# Mutating a minibinder against a radical SAM protein

The target is a radical SAM core domain-containing protein from a Verrucomicrobiota bacterium.

Target sequence: MRQSRARAHIENVIYKLRAGIPSLTLRTTFIVGFPGETDAEFANLLEFIRRTRFERLGIFKYSQEGGSRAAKMPGQISAKIKNARYRAAMSVQQQIAHEITREKVGTELKLLVDQPHIARSEGDAPDVDAGVVLSKAAPVGQFIWRRITGSRGYDLLA

Starting binder: SDFELLYTLPDGRRAPLREAPDIAAAVADAELRRLFRALRRESRAPFPELVAEDADGNEITIRPRN

Predicted starting complex, target first:
């Protein structure tokens, strides 16, 4: 039985959630490099991430811990492969986050001011590249509402 | 069922699911259960949880029962 039927069901449920809940944020985590993970399974995970478009996603490399059941499993994945899979998954998610943020041009967003001319949108992770450049200075540490007027590279303009 | 739903208030405290806003009513429990099962099949590693958050910061967490 193919995994594609399960994915179609997942996509339908996510569609229903998004239709019923304005401004829904979906978040989850995945471990990459878990013992026995194949290149095909990892490619399938990337495609699932692309299609699902989680607003927030954590990617963690499997860490081999002495005494754990997983540490004794066959098919341990090298650190080199874990790092490559981590970077690939983070790159895919970064593109998704930027696409979702880019769709915000022309809307008002609630922003947290990091510096007088630099803010970030509500829900951004601190380590995401995207930011909001403010044309007028704003009070550091406060939330403000600004219309997004455009984008430049991975940053939004307000 | 083989998964549970948890409600978390915007301030981070747990609350009874019956007090959750209409977020839980948007998707039937059976559909969320099917979603969770499907998500677990996408990875060899245990799938820890899925969280849905609304604009007010209310969260519904879907996670496996132990």

All structures and binding outcomes here are computed predictions, not measurements.

## R41V and L50R

Is the R41V and L50R variant better, worse or the same as the starting design? Far worse, by prediction. The binder's helical Arg41 and strand residue Leu50 originally only graze the target, yet the variant cannot be placed reliably. Arginine may be unwelcome beside the target's hydrophobic Leu26 and Phe54.

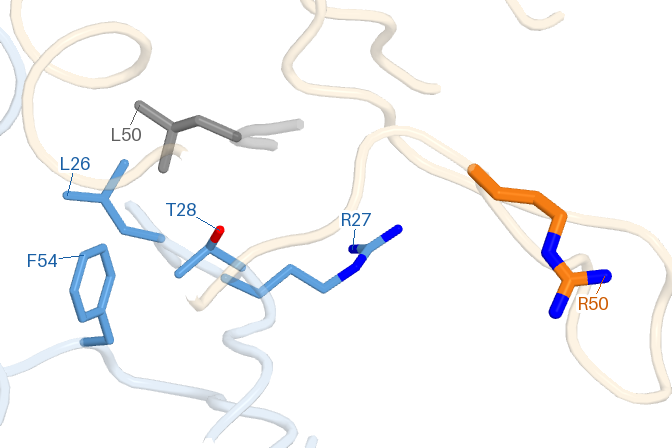
L50R overlaid on the earlier pose, with the old side chain gray, the new orange, and target Leu26, Arg27, Thr28 and Phe54 blue. Here and below, any dashes link polar atoms that lie close in one sampled model; some don't hold up in repeat predictions, and the text doesn't count them.

## L39M and A52L

Do L39M and A52L make the binder stick better? Yes, predicted binding improves. In the binder's second helix, Met39 keeps leucine's contact with target Phe48 and adds Thr28 and Phe54. On the binder's strand, Leu52 reaches target Leu17, Leu24 and Leu26, where alanine made little contact. Either may help by filling hydrophobic space. Both enter the template, the best design so far, on which trials build.

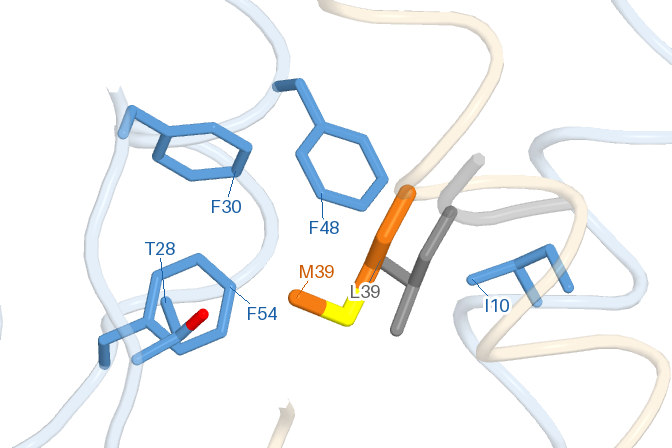
L39M among target Thr28, Phe48 and Phe54.

## A45I and A55L

How would A45I and A55L change engagement with the target? They are predicted to weaken it. In the binder's loops, Ile45 trades target Phe34 for Phe30, and Leu55 settles against target Ser23. Binder Arg44 loses its hydrogen bond to target Gly36, so added bulk may displace that loop.

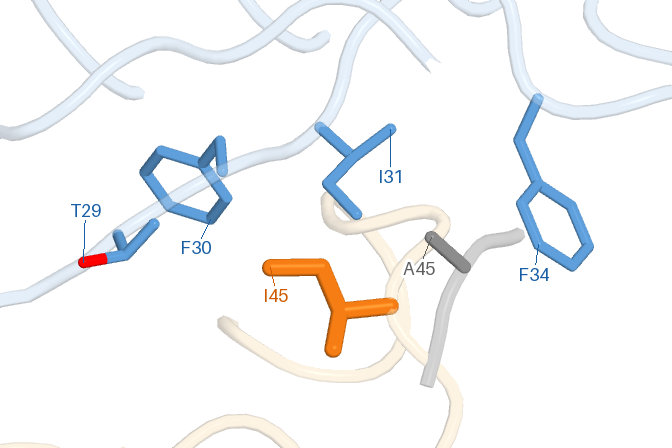
A45I near target Phe30, Ile31 and Phe34.

## E42D and L50M

Do E42D and L50M make a weaker binder? Yes, weaker in the prediction. Binder Met50 gains target Phe54, but binder Met39 loses it. Shortening the binder's helical Glu42 removes its contact with target Phe48, suggesting that reach matters here.

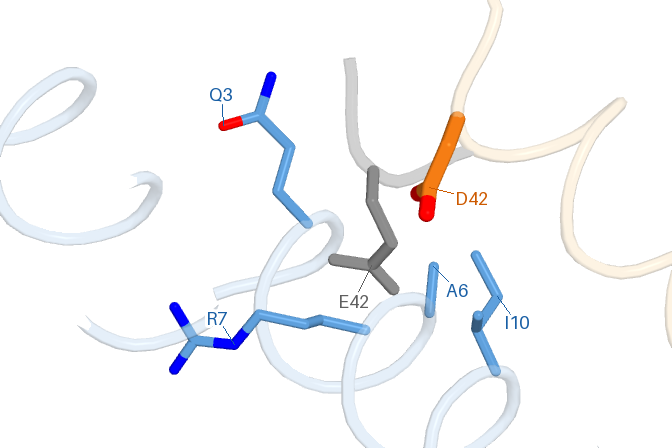
E42D near target Arg7 and Ile10, with the old binder overlaid on the new pose.

## A38G and F47M

Do A38G and F47M reduce the binder's hold? No, the predicted hold becomes firmer. The binder's helical Gly38 largely gives up target Ile10, while loop residue Met47 keeps target Phe30 and adds Thr28. Flexible methionine may fit better than a rigid ring, though neither mutation is tested alone. Both join the template.

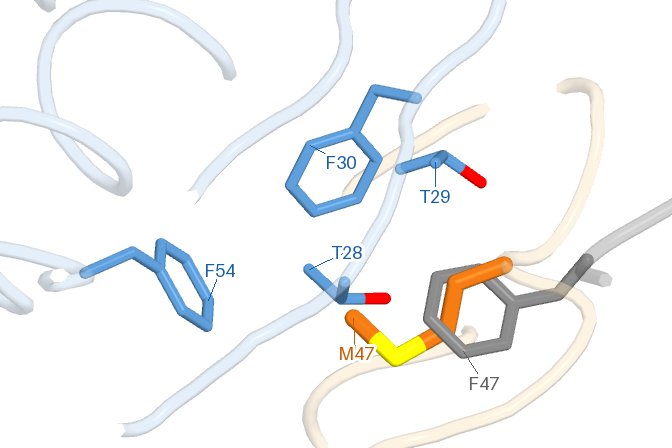
F47M beside target Thr28 and Phe30.

## D54E and A55V

Is the D54E and A55V variant better, worse or the same as the template? It is predicted to be worse. Binder Glu54, like aspartate, only brushes the target, while binder Val55 gains packing and a backbone hydrogen bond with target Ser23. These contacts do not explain the decline.

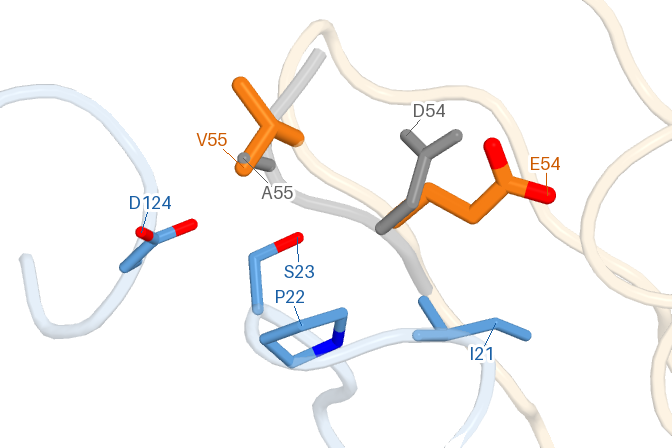
A55V and D54E near target Ile21, Pro22 and Ser23.

## R34E and S43A

Do R34E and S43A help the binder stick? No, predicted binding stays roughly level, and the template stands. Despite the charge reversal, the binder's helical Glu34 still hydrogen-bonds to target His9, suggesting that positive charge is dispensable there. Binder Ala43 keeps serine's contact with target Phe30 and adds Leu45.

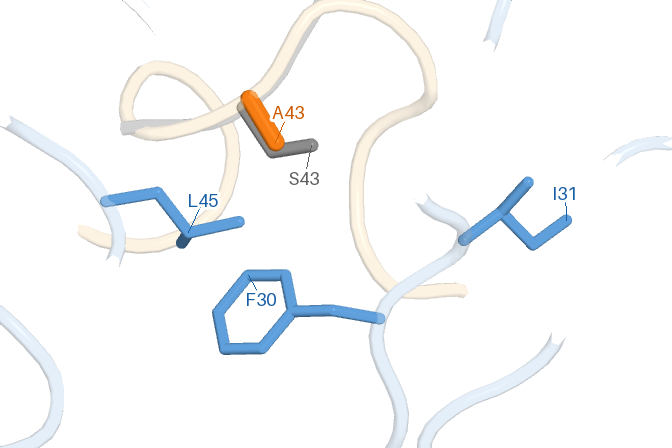
S43A beside target Phe30, Ile31 and Leu45.

## E49R and A55P

How would E49R and A55P alter engagement? They leave it about unchanged in the model, and neither is kept. Binder loop residue 49 bonds to target Thr28 through its backbone, which may be why either charge serves. Binder Pro55 rests on target Ser23, which alanine only skimmed.

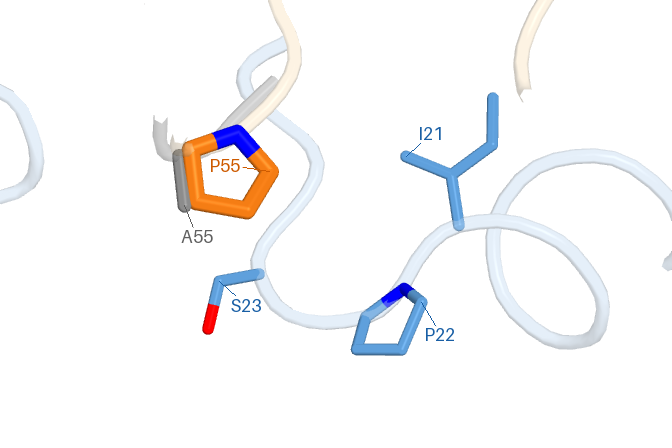
A55P near target Ile21, Pro22 and Ser23.

## E42Q and L50K

Do E42Q and L50K weaken the binder? Yes, predicted binding is far weaker, with no dependable placement. In the template, binder Glu42 forms a salt bridge with target Arg7, which neutral glutamine cannot make. Binder Lys50 would again bring positive charge near target Phe54. Either could be responsible.

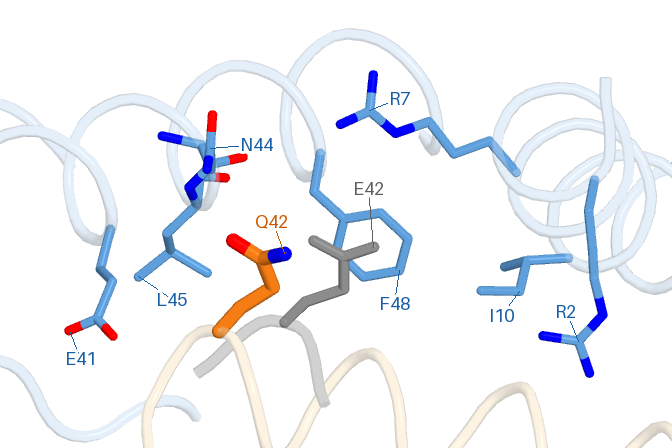
E42Q with target Arg7, Asn44 and Phe48.

## A26I and R44M

Do A26I and R44M loosen the hold? No, the computed hold is much the same, so the template stays. In the binder's first helix, Ile26 extends contact from target Ile21 to Lys16, Leu17 and Gly20. Binder Met44 still lies along the target's loop but lacks arginine's bonds to target Gly36 and Glu41. Gains and losses may cancel.

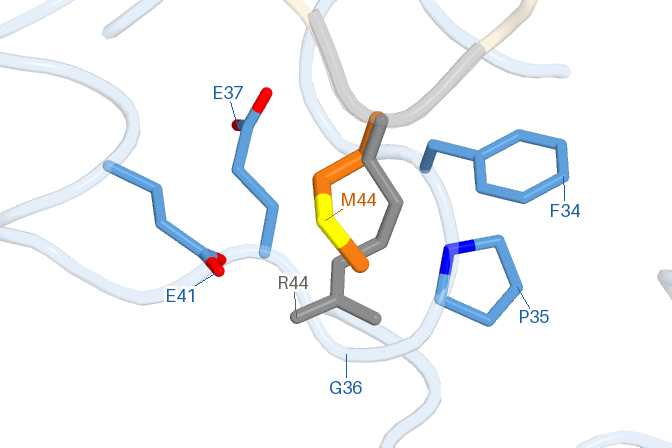
R44M against target Phe34, Gly36, Glu37 and Glu41.

## R34K and R44K

With R34K and R44K, is binding better, worse or the same? Worse, as modelled, although both charges are preserved. Binder Lys34 loses the hydrogen bond to target His9. Binder Lys44 keeps the salt bridge to target Glu41 but leaves Phe34 and Glu37. Methionine retained that packing, so it may matter more than charge.

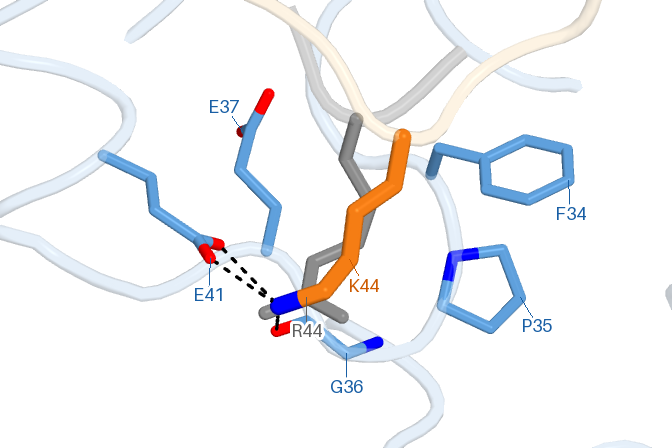
R44K with target Phe34, Gly36, Glu37 and Glu41.

## D22L and L52Y

Do D22L and L52Y improve binding? No, it is predicted to be much worse, and no convincing complex emerges. The binder's Asp22 is peripheral, whereas its Leu52 nestles among target Leu17, Leu24 and Leu26. Tyrosine is plausibly too large and polar for that space.

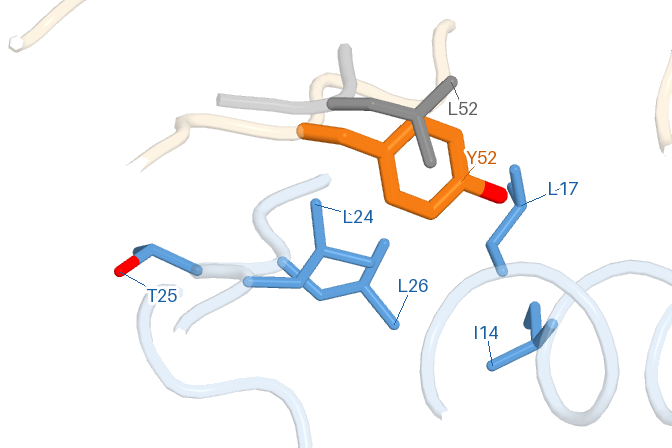
L52Y among target Leu17, Leu24 and Leu26.

## E31L and D54I

What would E31L and D54I do to engagement? They weaken it greatly in the prediction. The binder's helical Leu31 exchanges a salt bridge with target Lys16 for packing against Val13, Lys16 and Leu17. Binder Ile54 gains target Ile21, while binder Ala26, Val27 and Leu35 lose contacts. The added hydrophobic contact may not repay the lost charge pair and shifted packing.

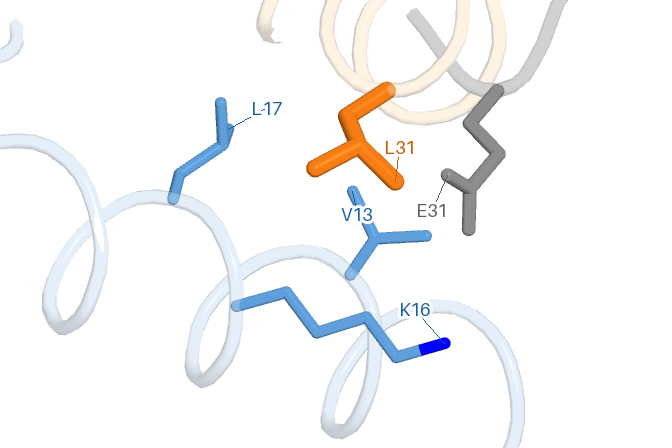
E31L facing target Val13, Lys16 and Leu17.

## E42L and D54E

Is the binder weaker with E42L and D54E? Yes, it is expected to be. Binder Leu42 touches target Leu45 and Phe48 but cannot make glutamate's polar bonds to Arg7 and Asn44. Binder Glu54 remains marginal, yet it also appeared in an earlier decline, so the cause is uncertain.

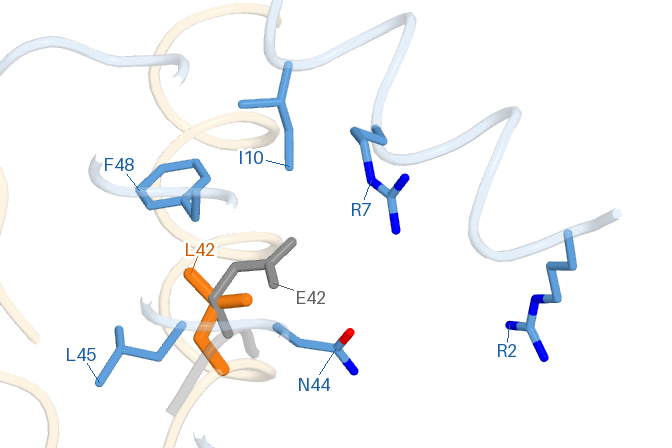
E42L near target Arg7, Asn44, Leu45 and Phe48.

## P48H and D54M

Do P48H and D54M reduce the hold? No, the modelled hold is essentially unaffected, and neither is retained. Unlike proline, binder His48 has a backbone NH, and it forms a backbone hydrogen bond with target Thr29. Binder Arg44 loses target Phe34 and its bond to Gly36, perhaps offsetting that gain. Binder Met54 hardly meets the target.

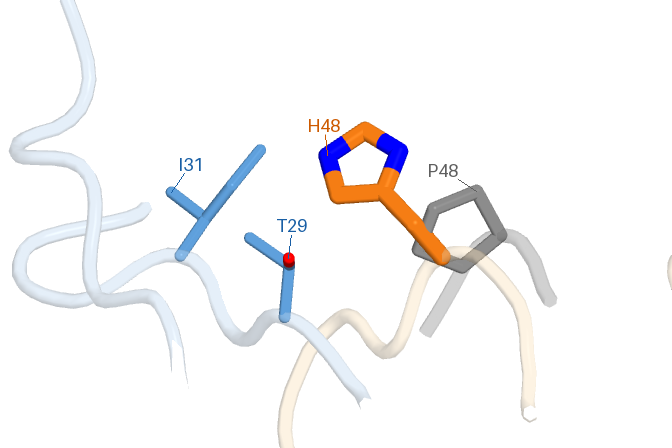
P48H beside target Thr29 and Ile31.

## V27W and E53N

How does the V27W and E53N variant compare with the template? Its predicted binding is worse. Binder Trp27 spreads beyond valine's footprint onto target Gly20 and Ile21, possibly crowding out binder Ala26. On the binder's strand, Asn53 keeps the backbone bond to target Thr25 but removes a negative charge near target arginines.

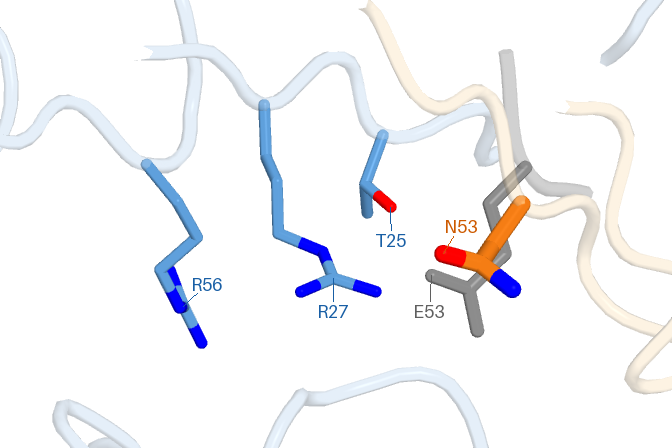
E53N near target Thr25, Arg27 and Arg56.

## A45V and E53K

Do A45V and E53K make the binder stick better? No, computed binding is far worse. Both positions keep their contacts, but binder Lys53 may be repelled by target Arg27 and Arg56. As in the A45I trial, binder Arg44 also loses its bond to target Gly36.

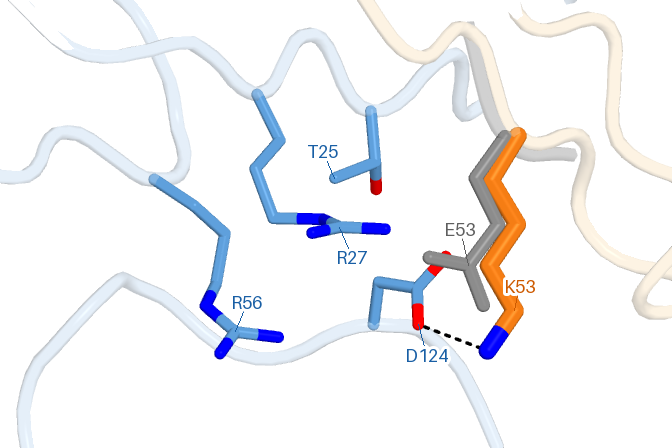
E53K near target Thr25, Arg27 and Arg56.

## E42W and L52T

How would E42W and L52T change engagement? They are predicted to weaken it sharply. Binder Trp42 packs broadly but forfeits the salt bridge to target Arg7. Smaller binder Thr52 keeps only target Leu24, and neighbouring binder Glu53 loses its backbone bond to target Thr25, suggesting a loosened strand.

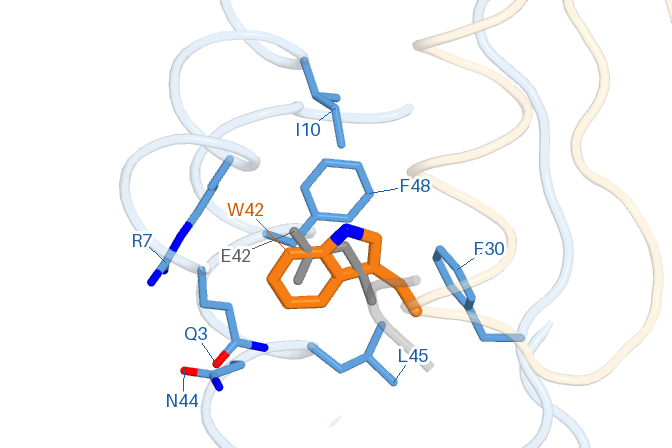
E42W against target Arg7, Asn44, Leu45 and Phe48.

## L39M, A52L, A38G and F47M together

The best design carries these four mutations and is predicted to bind far better than the start, with a confidently modelled interface.

Final binder: SDFELLYTLPDGRRAPLREAPDIAAAVADAELRRLFRGMRRESRAPMPELVLEDADGNEITIRPRN

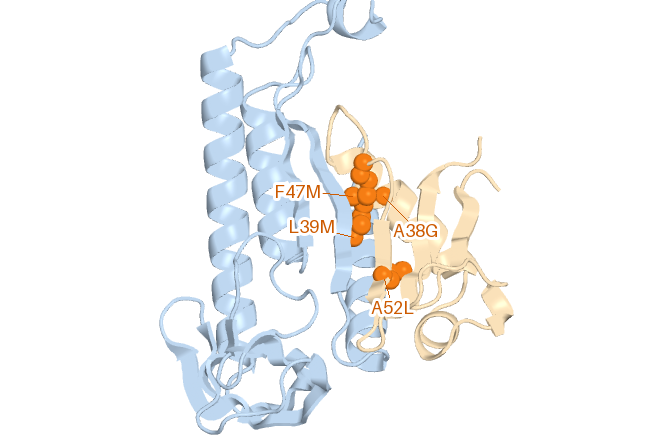
The final complex, with the target pale blue, the binder pale orange and mutated side chains as orange spheres.

The predictions favor a binder that pairs its backbone with the target strand at Thr25, Arg27 and Thr28 and fills the adjacent hydrophobic surface. That means leucine at binder position 52 among the target's leucines, methionine at 39 against target Phe48 and Phe54, and methionine at 47 against target Phe30, accompanied by binder Gly38. They also favor glutamates at binder positions 31, 42 and 53, near the target's positive charges, and a long side chain at 44 along the target's loop.

Because mutations come in pairs, these preferences are inferences. On that evidence, the changes to avoid in the binder are positive charge at 50 or 53, extra bulk at 45, polar replacements for Leu52, and trading the salt bridges at 31 or 42 for hydrophobic contact.